# Mutating a minibinder against an Actinomycetes glycosyl transferase

The target is a glycosyl transferase from Actinomycetes.

Target sequence: MPDATTVVAVVVTWNRRELLRETLAALRAQTHRLARVVVVDNASDDGTGELLRDELAAGTGDLEVVTARHNTGGAGGFALGIRHALGDAGTACDALWLMDDDTVPTATALAELVRARDTHPLGTPAVVASRVVWTDGRDHPMNTPRPSPFATPRERAAAAAIGCVPVRSASFVSVLCDAAVVRERGLPVADYFLWNDDFEYSTRLVRGGHAIACPRSVVVHNTKTFGSTDADPGPRFYFEVRNKVWMWTRSRSLSPWEKAVYGGSSLLRWGRTVARSTDRAVLLAGLRRGLRDGVSRGPRPTEAVLDDAVGERR

Starting binder sequence: MDDDDDDFDDDEDEELYKEFEKDYFKLLKEFVKIIPDFDDPDTFFKVFQKFLEKFLELVEKFASKLKKR

The predicted pose of the binder on its target:
């Protein structure tokens, strides 16, 4: 019996050499064999390049490295990795496993995602997300997808039959994306740089189809402190604001009704985020600039952003 | 250290946040009433820009009333 599903992993890294080493070891240990592992090195300067060269020289066989000339953020990194993984027309790839460089999957994490994908009663889901746990085993609620409030009883029953829950979105911590849907819907929007790129992309992939979270697929998010997206973001609040405006005005990932619900919630949360900040002036400046820039211009075309960032292949 | 339900230093700040919520929902309701009345993407964009400007004013007013941290 050939491996039923050809999976290519995509990992984006920036200055996390030791965590990346752990993630790569866990990917090699998966009970479902990965066809390829694509690592995007987002212009690290901490010895990551040397680590990756050593891994390539050791002949692991399935590793491919894309090196950016400058940090393109998570958004650009995943867009580069996905473009590389899909390659030329006809390159074999059934699904893409998108993963952070500080995530350590359990040995069966991929096998469980593939099982859920391949056995879903309503047909192949666009997205299958893992359960994300803390290093002490507690659930990591900010990175584990929430059940979809819009799921029908039929969708809930179908997901439950395979031990899963319907979802509308997923983070890039650990998500299996159907390659046919990725080819149809395109790449993440690279100009987002950071934050909301995974929300826009996963909701775009899922729209008109379905997605699930698979609790039997477990990954450990290898951070030292539990964090929240509502934590004080400092100057990075600019990206949260600008990218949400781009999503509301230049993306069809959400229906008009969904934009009203999710957008309304985001605006209310921004008020709370500003209020909680230790430096409200920084947050207000980010809000002002983010709103202005989000309205006045859209994201640059993804291919242009990636072409500017491409490192040498040989 | 940071419990999700106790984010403000005192009851005045919590009360001010509730005033902000009320004003935000009023602004949102006004915006929603005019959405079905336009078919033109450029008109939608201009109306949305005005909504965002008013939202920014609301947040700035709210922040100015809060105690320094």
């Amino acid at each position: 019996m050939p491996d039923a599903t050809t999976v290519v992993a995509v990992v984006v890294t920036w200055n996390r050499r030791e965590l990346l080493r752990e993630t790569l070891a866990a990917l090699r240990a998966q009970t479902h064999r990965l066809a390829r592992v694509v690592v995007v090195d987002n212009a690290s300067d901490d010895g990551t390049g040397e680590l990756l060269r050593d891994e390539l020289a050791a002949g692991t066989g399935d590793l491919e490295v894309v090196t950016a000339r400058h940090n393109t953020g998570g958004a650009g990194g995943f867009a580069l990795g996905i473009r590389h993984a899909l390659g030329d027309a006809g390159t074999a790839c059934d699904a893409l496993w998108l993963m952070d460089d500080d995530t350590v999957p359990t040995a069966t994490a991929l096998a469980e995602l593939v099982r859920a994908r391949d056995t879903h009663p309503l047909g192949t889901p666009a997205v299958v997300a893992s359960r994300v746990v803390w290093t002490d085993g507690r659930d990591h609620p900010m990175n584990t997808p929430r059940p979809s409030p819009f799921a029908t009883p039929r969708e809930r029953a179908a997901a439950a039959a395979i031990g899963c829950v319907p979802v509308r979105s997923a983070s890039f911590v650990s998500v299996l994306c159907d390659a046919a849907v990725v080819r149809e819907r395109g790449l993440p929007v690279a100009d987002y740089f950071l934050w909301n790129d995974d929300f826009e992309y996963s909701t775009r992939l899922v729209r008109g189809g379905h997605a699930i979270a698979c609790p039997r697929s477990v990954v450990v998010h290898n951070t030292k402190t539990f964090g929240s997206t509502d934590a004080d973001p400092g100057p990075r609040f600019y990206f949260e604001v600008r990218n949400k405006v781009w999503m509301w005005t230049r993306s069809r990932s959400l229906s008009p009704w969904e934009k009203a619900v999710y957008g309304g919630s985001s605006l209310l949360r921004w008020g709370r985020t500003v209020a909680r900040s230790t430096d409200r002036a920084v947050l207000l400046a980010g809000l002002r600039r983010g709103l202005r820039d989000g309205v006045s211009r859209g994201p640059r075309p993804t291919e242009a952003v990636l072409d500017d960032a491409v490192g040498e292949r040989r | 250290m940071d419990d999700d339900d106790d984010d403000f230093d005192d009851d005045e700040d919590e009360e001010l946040y509730k005033e902000f919520e009320k004003d935000y929902f009023k602004l949102l309701k006004e915006f929603v009433k005019i959405i079905p009345d336009f078919d033109d993407p450029d008109t939608f964009f201009k109306v949305f820009q005005k909504f965002l400007e008013k939202f920014l004013e609301l947040v700035e007013k709210f922040a100015s009333k809060l105690k320094k941290r």

All structures and effects on binding described here are computed predictions, plausible estimates that have not been measured.

## 1. Phenylalanine 51 to tyrosine, glutamate 60 to methionine

Mutating these two residues in the binder's second helix decreases predicted affinity, so the starting design remains the reference. There, Phe51 rests against the target's Leu267 and Glu60 forms a salt bridge with its Arg288. The variant has no reliable placement on the target. Methionine cannot make that bridge, and tyrosine brings a hydroxyl to a nonpolar contact, so either could be responsible.

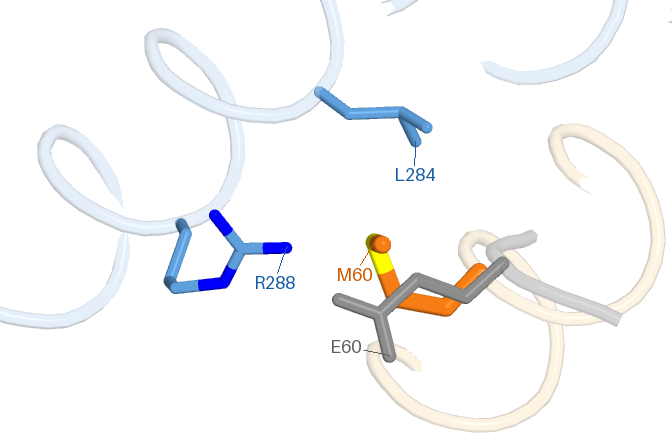
Glutamate 60 to methionine, overlaid on the earlier design's pose near Leu284 and Arg288, with the old side chain gray, the new one orange and target residues blue. The close-ups each come from a single predicted structure, whose polar contacts are dashed; only those that persist from model to model count as bonds in the text.

## 2. Tyrosine 24 to phenylalanine, leucine 28 to phenylalanine

The modelled interaction gets much stronger, and this variant becomes the reference. Both positions lie in the binder's first helix. Phe24 gives up tyrosine's hydrogen bond to the target's Gly264 backbone but still covers Gly264, Leu267 and Leu268. Leu28 had no consistent contact, whereas Phe28 reaches the target's Ala260, Gly264 and Leu267. Small residues such as alanine and glycine leave room for a flat ring, which may explain the gain, though the two mutations cannot be separated.

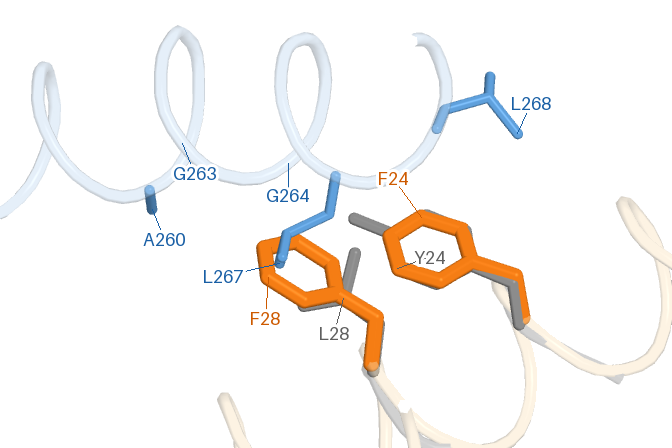
Tyrosine 24 and leucine 28 to phenylalanine, beside the target's Ala260, Gly264, Leu267 and Leu268.

## 3. Phenylalanine 24 to arginine, arginine 69 to tyrosine

This pair brings a large predicted loss and is dropped. The model cannot settle on a binding position for it. The binder's terminal Arg69 only grazed the target's Thr278, while Phe24 covered Gly264, Leu267 and Leu268. Putting a charge on that nonpolar patch is the likelier cause.

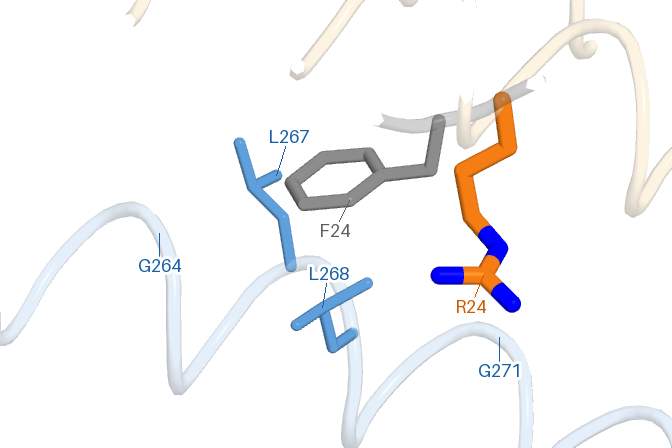
Phenylalanine 24 to arginine, with the target's Gly264, Leu267, Leu268 and Gly271.

## 4. Phenylalanine 48 to glutamate, phenylalanine 51 to leucine

The predicted effect is strongly negative, and the reference stays. In the second helix, Phe48 lay against the target's Thr249, while Glu48 meets Trp248 instead. The smaller Leu51 hardly reaches Leu267, which Phe51 contacted. The binder's Val32 and Ile35 pick up the target's Trp257, but Phe20 and Glu21 lose Leu268. Removing two rings and adding a charge among hydrophobic residues probably disturbs the fit.

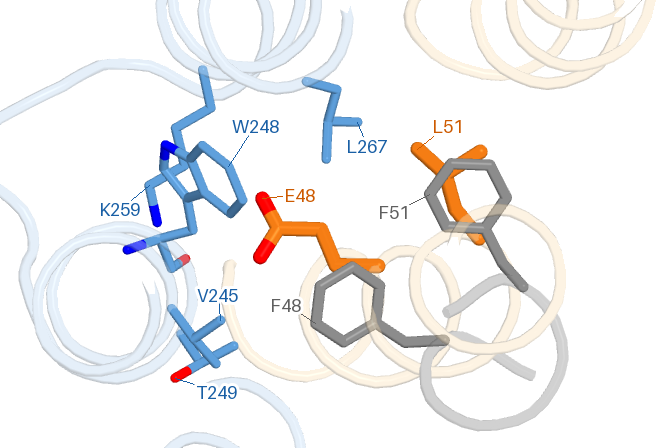
Phenylalanine 48 to glutamate and phenylalanine 51 to leucine, near the target's Trp248, Thr249 and Leu267.

## 5. Phenylalanine 8 to tyrosine, alanine 63 to glycine

Predicted affinity falls sharply, so neither mutation is kept. The binder's Phe8, in the opening loop, had no stable contact, and Ala63, in the second helix, only brushed the target's Val274, Arg280 and Leu284. These slight contacts do not explain why the variant's placement becomes uncertain. Glycine's flexibility may loosen the helix.

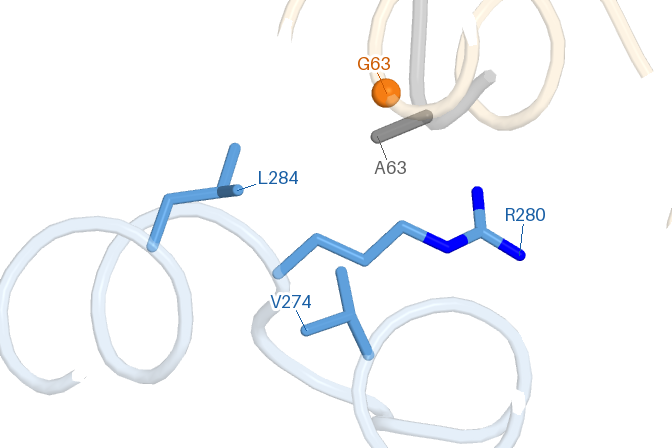
Alanine 63 to glycine, overlaid on the earlier design's pose beside the target's Val274, Arg280 and Leu284.

## 6. Phenylalanine 28 to tyrosine, lysine 68 to alanine

The modelled interaction is essentially unchanged, and the reference stands. Tyr28 keeps the ring's contacts with the target's Ala260, Gly264 and Leu267 and adds hydrogen bonding to the backbone of Ala260 and Gly264. In the binder's tail, Ala68 loses lysine's faint contact with the target's Arg280. New hydrogen bonds need not help, since a hydroxyl must give up water to form them.

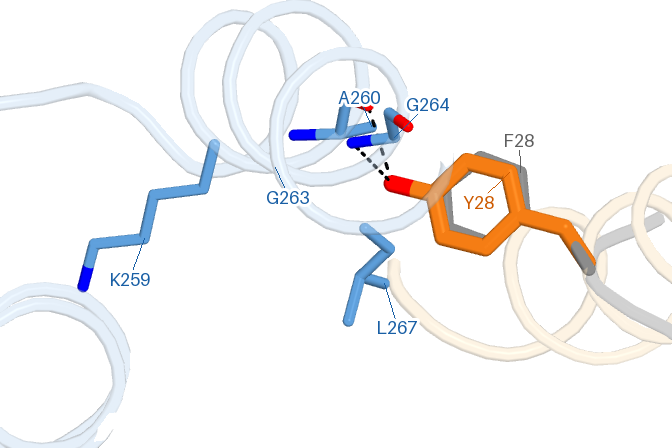
Phenylalanine 28 to tyrosine, beside the target's Ala260, Gly264 and Leu267.

## 7. Phenylalanine 45 to tryptophan, alanine 63 to valine

Predicted affinity increases, making this variant the new reference. The mutations sit toward opposite ends of the second helix. Phe45 contacted only the target's Thr249 in the previous reference, while the larger Trp45 spans Thr249, Arg250 and Val295. Val63 presses against the target's Arg280, which alanine merely skimmed. Both add nonpolar surface at the edges of the site, and either or both may supply the gain.

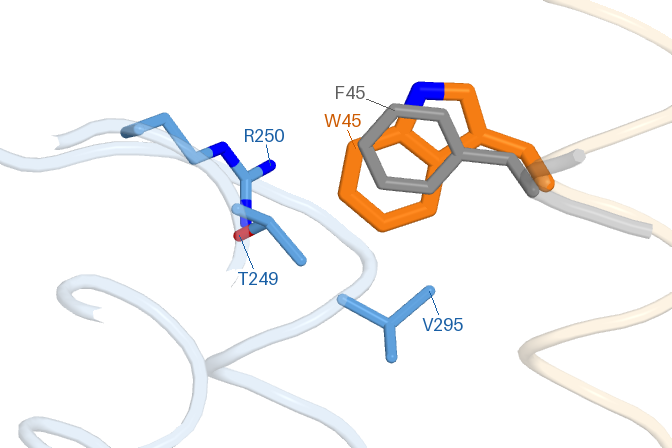
Phenylalanine 45 to tryptophan, with the target's Thr249, Arg250 and Val295.

## 8. Leucine 52 to phenylalanine, phenylalanine 62 to tryptophan

With these second-helix mutations the modelled interaction gets much weaker, and both are discarded. Leu52 touched the target's Leu291, and Phe52 adds Val245, Trp248 and Val295. However, Trp62 loses the hold that Phe62 had on the target's Ala275, and the binder's Phe28 comes off Leu267. The bulkier side chains may shift the helices out of a close fit.

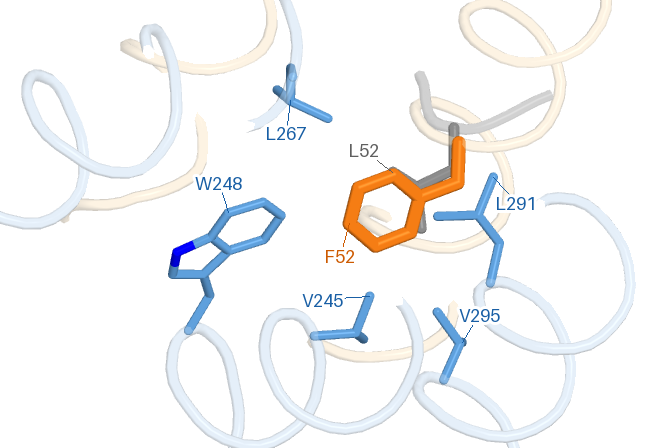
Leucine 52 to phenylalanine, among the target's Val245, Trp248, Leu291 and Val295.

## 9. Glutamate 21 to leucine, glutamate 60 to lysine

The result is a large predicted loss, leaving the reference in place. Glu21, in the first helix, lay against the target's Leu268, and Glu60 paired with its Arg288. The variant yields no dependable binding arrangement. Leucine seems a reasonable neighbour for Leu268, so suspicion falls on Lys60, which would set a positive charge beside an arginine.

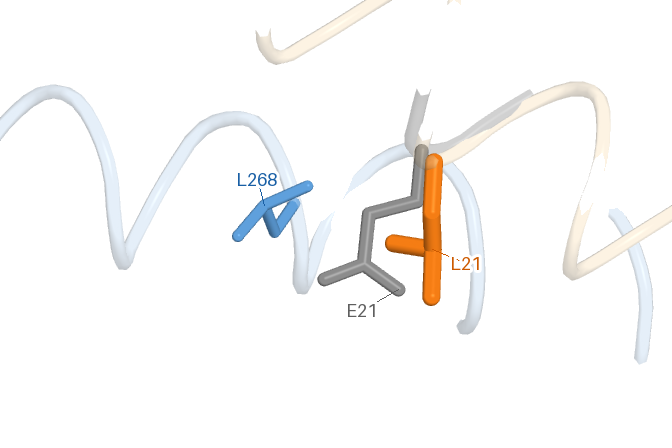
Glutamate 21 to leucine, next to the target's Leu268.

## 10. Phenylalanine 55 to tyrosine, lysine 67 to glutamate

The predicted effect is about neutral, and the variant is not adopted. Tyr55, in the second helix, retains phenylalanine's contacts with the target's Leu267, Trp270 and Leu287 and adds a hydrogen bond to the Leu267 backbone. In the tail, Lys67 bonded to the target's Arg280 through its backbone, whereas Glu67 forms a salt bridge with it. These polar contacts may gain little over interactions with water.

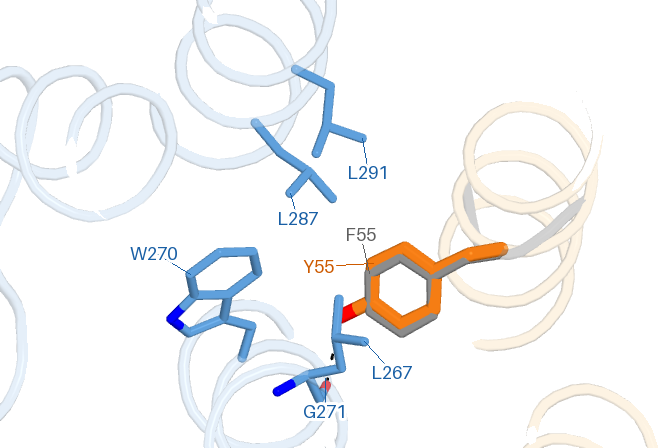
Phenylalanine 55 to tyrosine, near the target's Leu267, Trp270 and Leu287.

## 11. Phenylalanine 62 to tryptophan, lysine 67 to glutamate

Predicted affinity decreases greatly, and the reference is retained. Glu67 again trades a backbone hydrogen bond for a salt bridge to the target's Arg280, and Trp62 again loses Ala275. Because Glu67 was tolerated in variant 10, and both variants carrying Trp62 fare badly, tryptophan is the probable cause. Its double ring may not fit where phenylalanine does.

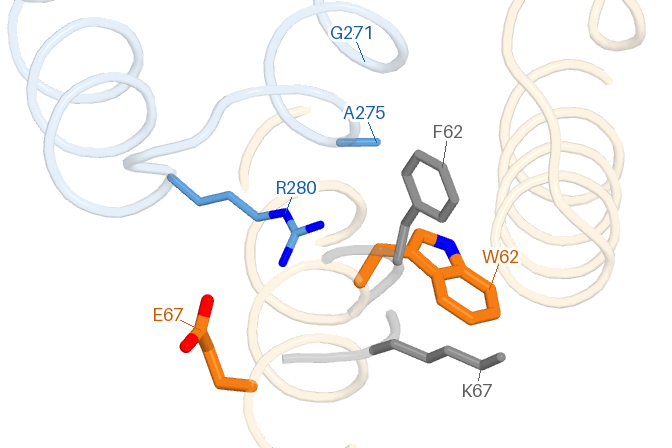
Phenylalanine 62 to tryptophan and lysine 67 to glutamate, near the target's Ala275 and Arg280.

## 12. Aspartate 7 to glutamate, glutamate 60 to tryptophan

The modelled interaction weakens markedly, so this pair is set aside. The variant cannot be positioned with confidence. The binder's Asp7 had no lasting contact from the opening loop, and glutamate preserves its charge. Trp60, by contrast, cannot form the salt bridge to the target's Arg288. Methionine, lysine and tryptophan at position 60 all accompany predicted losses, which suggests the acid matters, although each came with another mutation.

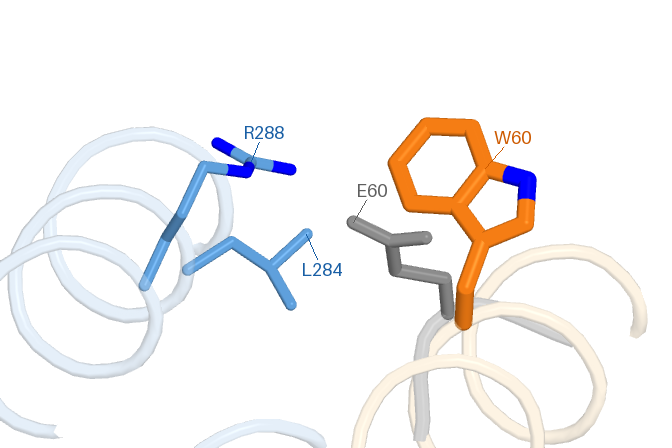
Glutamate 60 to tryptophan, beside the target's Leu284 and Arg288.

## 13. Tyrosine 17 to arginine, phenylalanine 20 to leucine

These first-helix mutations have a strongly negative predicted effect and are not carried forward. Tyr17 leaned on the target's Arg272, and Phe20 covered Leu268 and Gly271. The model finds no convincing placement for the variant. Arg17 may repel Arg272, and leucine may cover the surface around Gly271 less well than a ring.

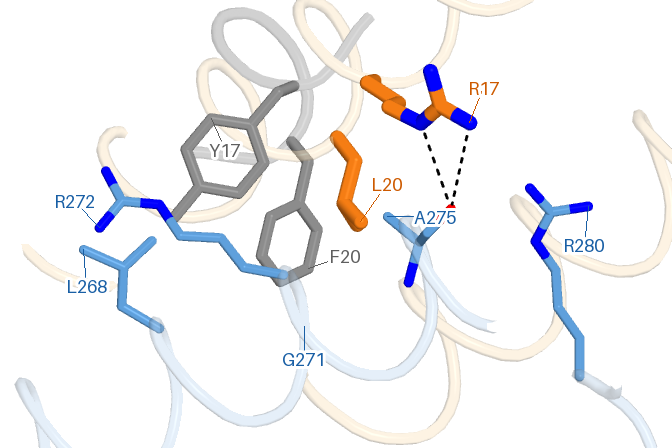
Tyrosine 17 to arginine and phenylalanine 20 to leucine, near the target's Leu268, Gly271 and Arg272.

## 14. Tyrosine 17 to glutamate, phenylalanine 62 to tyrosine

Predicted affinity holds roughly level, so the reference is kept. Glu17 replaces the ring's contact with the target's Arg272 with salt bridges to Arg272 and Arg276, perhaps an even trade. Tyr62 stays against the target's Ala275, as Phe62 did, consistent with this position accepting a single ring.

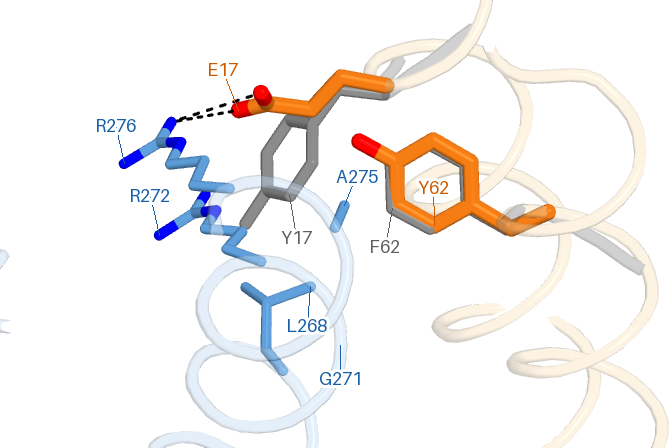
Tyrosine 17 to glutamate and phenylalanine 62 to tyrosine, with the target's Arg272, Ala275 and Arg276.

## What the predictions favor

The best design is variant 7, which carries tyrosine 24 to phenylalanine, leucine 28 to phenylalanine, phenylalanine 45 to tryptophan and alanine 63 to valine. Its interface is modelled with confidence, and its predicted affinity is far higher than that of the starting design.

Final binder sequence: MDDDDDDFDDDEDEELYKEFEKDFFKLFKEFVKIIPDFDDPDTFWKVFQKFLEKFLELVEKFVSKLKKR

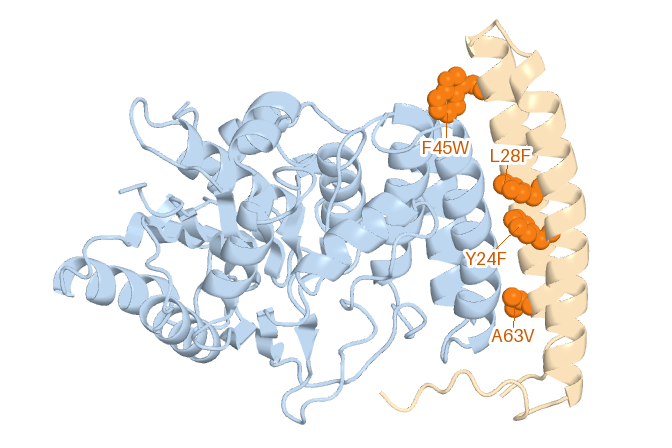
The final complex, with the target pale blue, the binder pale orange and side chains that differ from the start as orange spheres.

The predictions favor a broad hydrophobic face spread over two binder helices. On the first, rings at positions 20, 24 and 28 cover the target's Ala260, Gly264, Leu267, Leu268 and Gly271. On the second, Trp45 and Phe48 meet the target's Thr249 and Val295, while Phe51 and Phe55 converge on Leu267. The binder's aliphatic Leu52, Leu56 and Val59 line the target's Val274, Leu287 and Leu291. Toward the tail, a single ring at 62 suits the target's Ala275, and valine at 63 reaches Arg280.

Around this face, the target's arginines appear to favor glutamate at binder position 60, opposite Arg288, and tyrosine or glutamate at 17, opposite Arg272. Variants with tyrosine at 28, 55 or 62, or glutamate at 67, are tolerated without a predicted gain.

Although the mutations were only tried in pairs, the predictions argue against charges at 24 or 48, positive residues at 17 or 60, smaller side chains at 20 or 51, tryptophan at 62 and glycine at 63.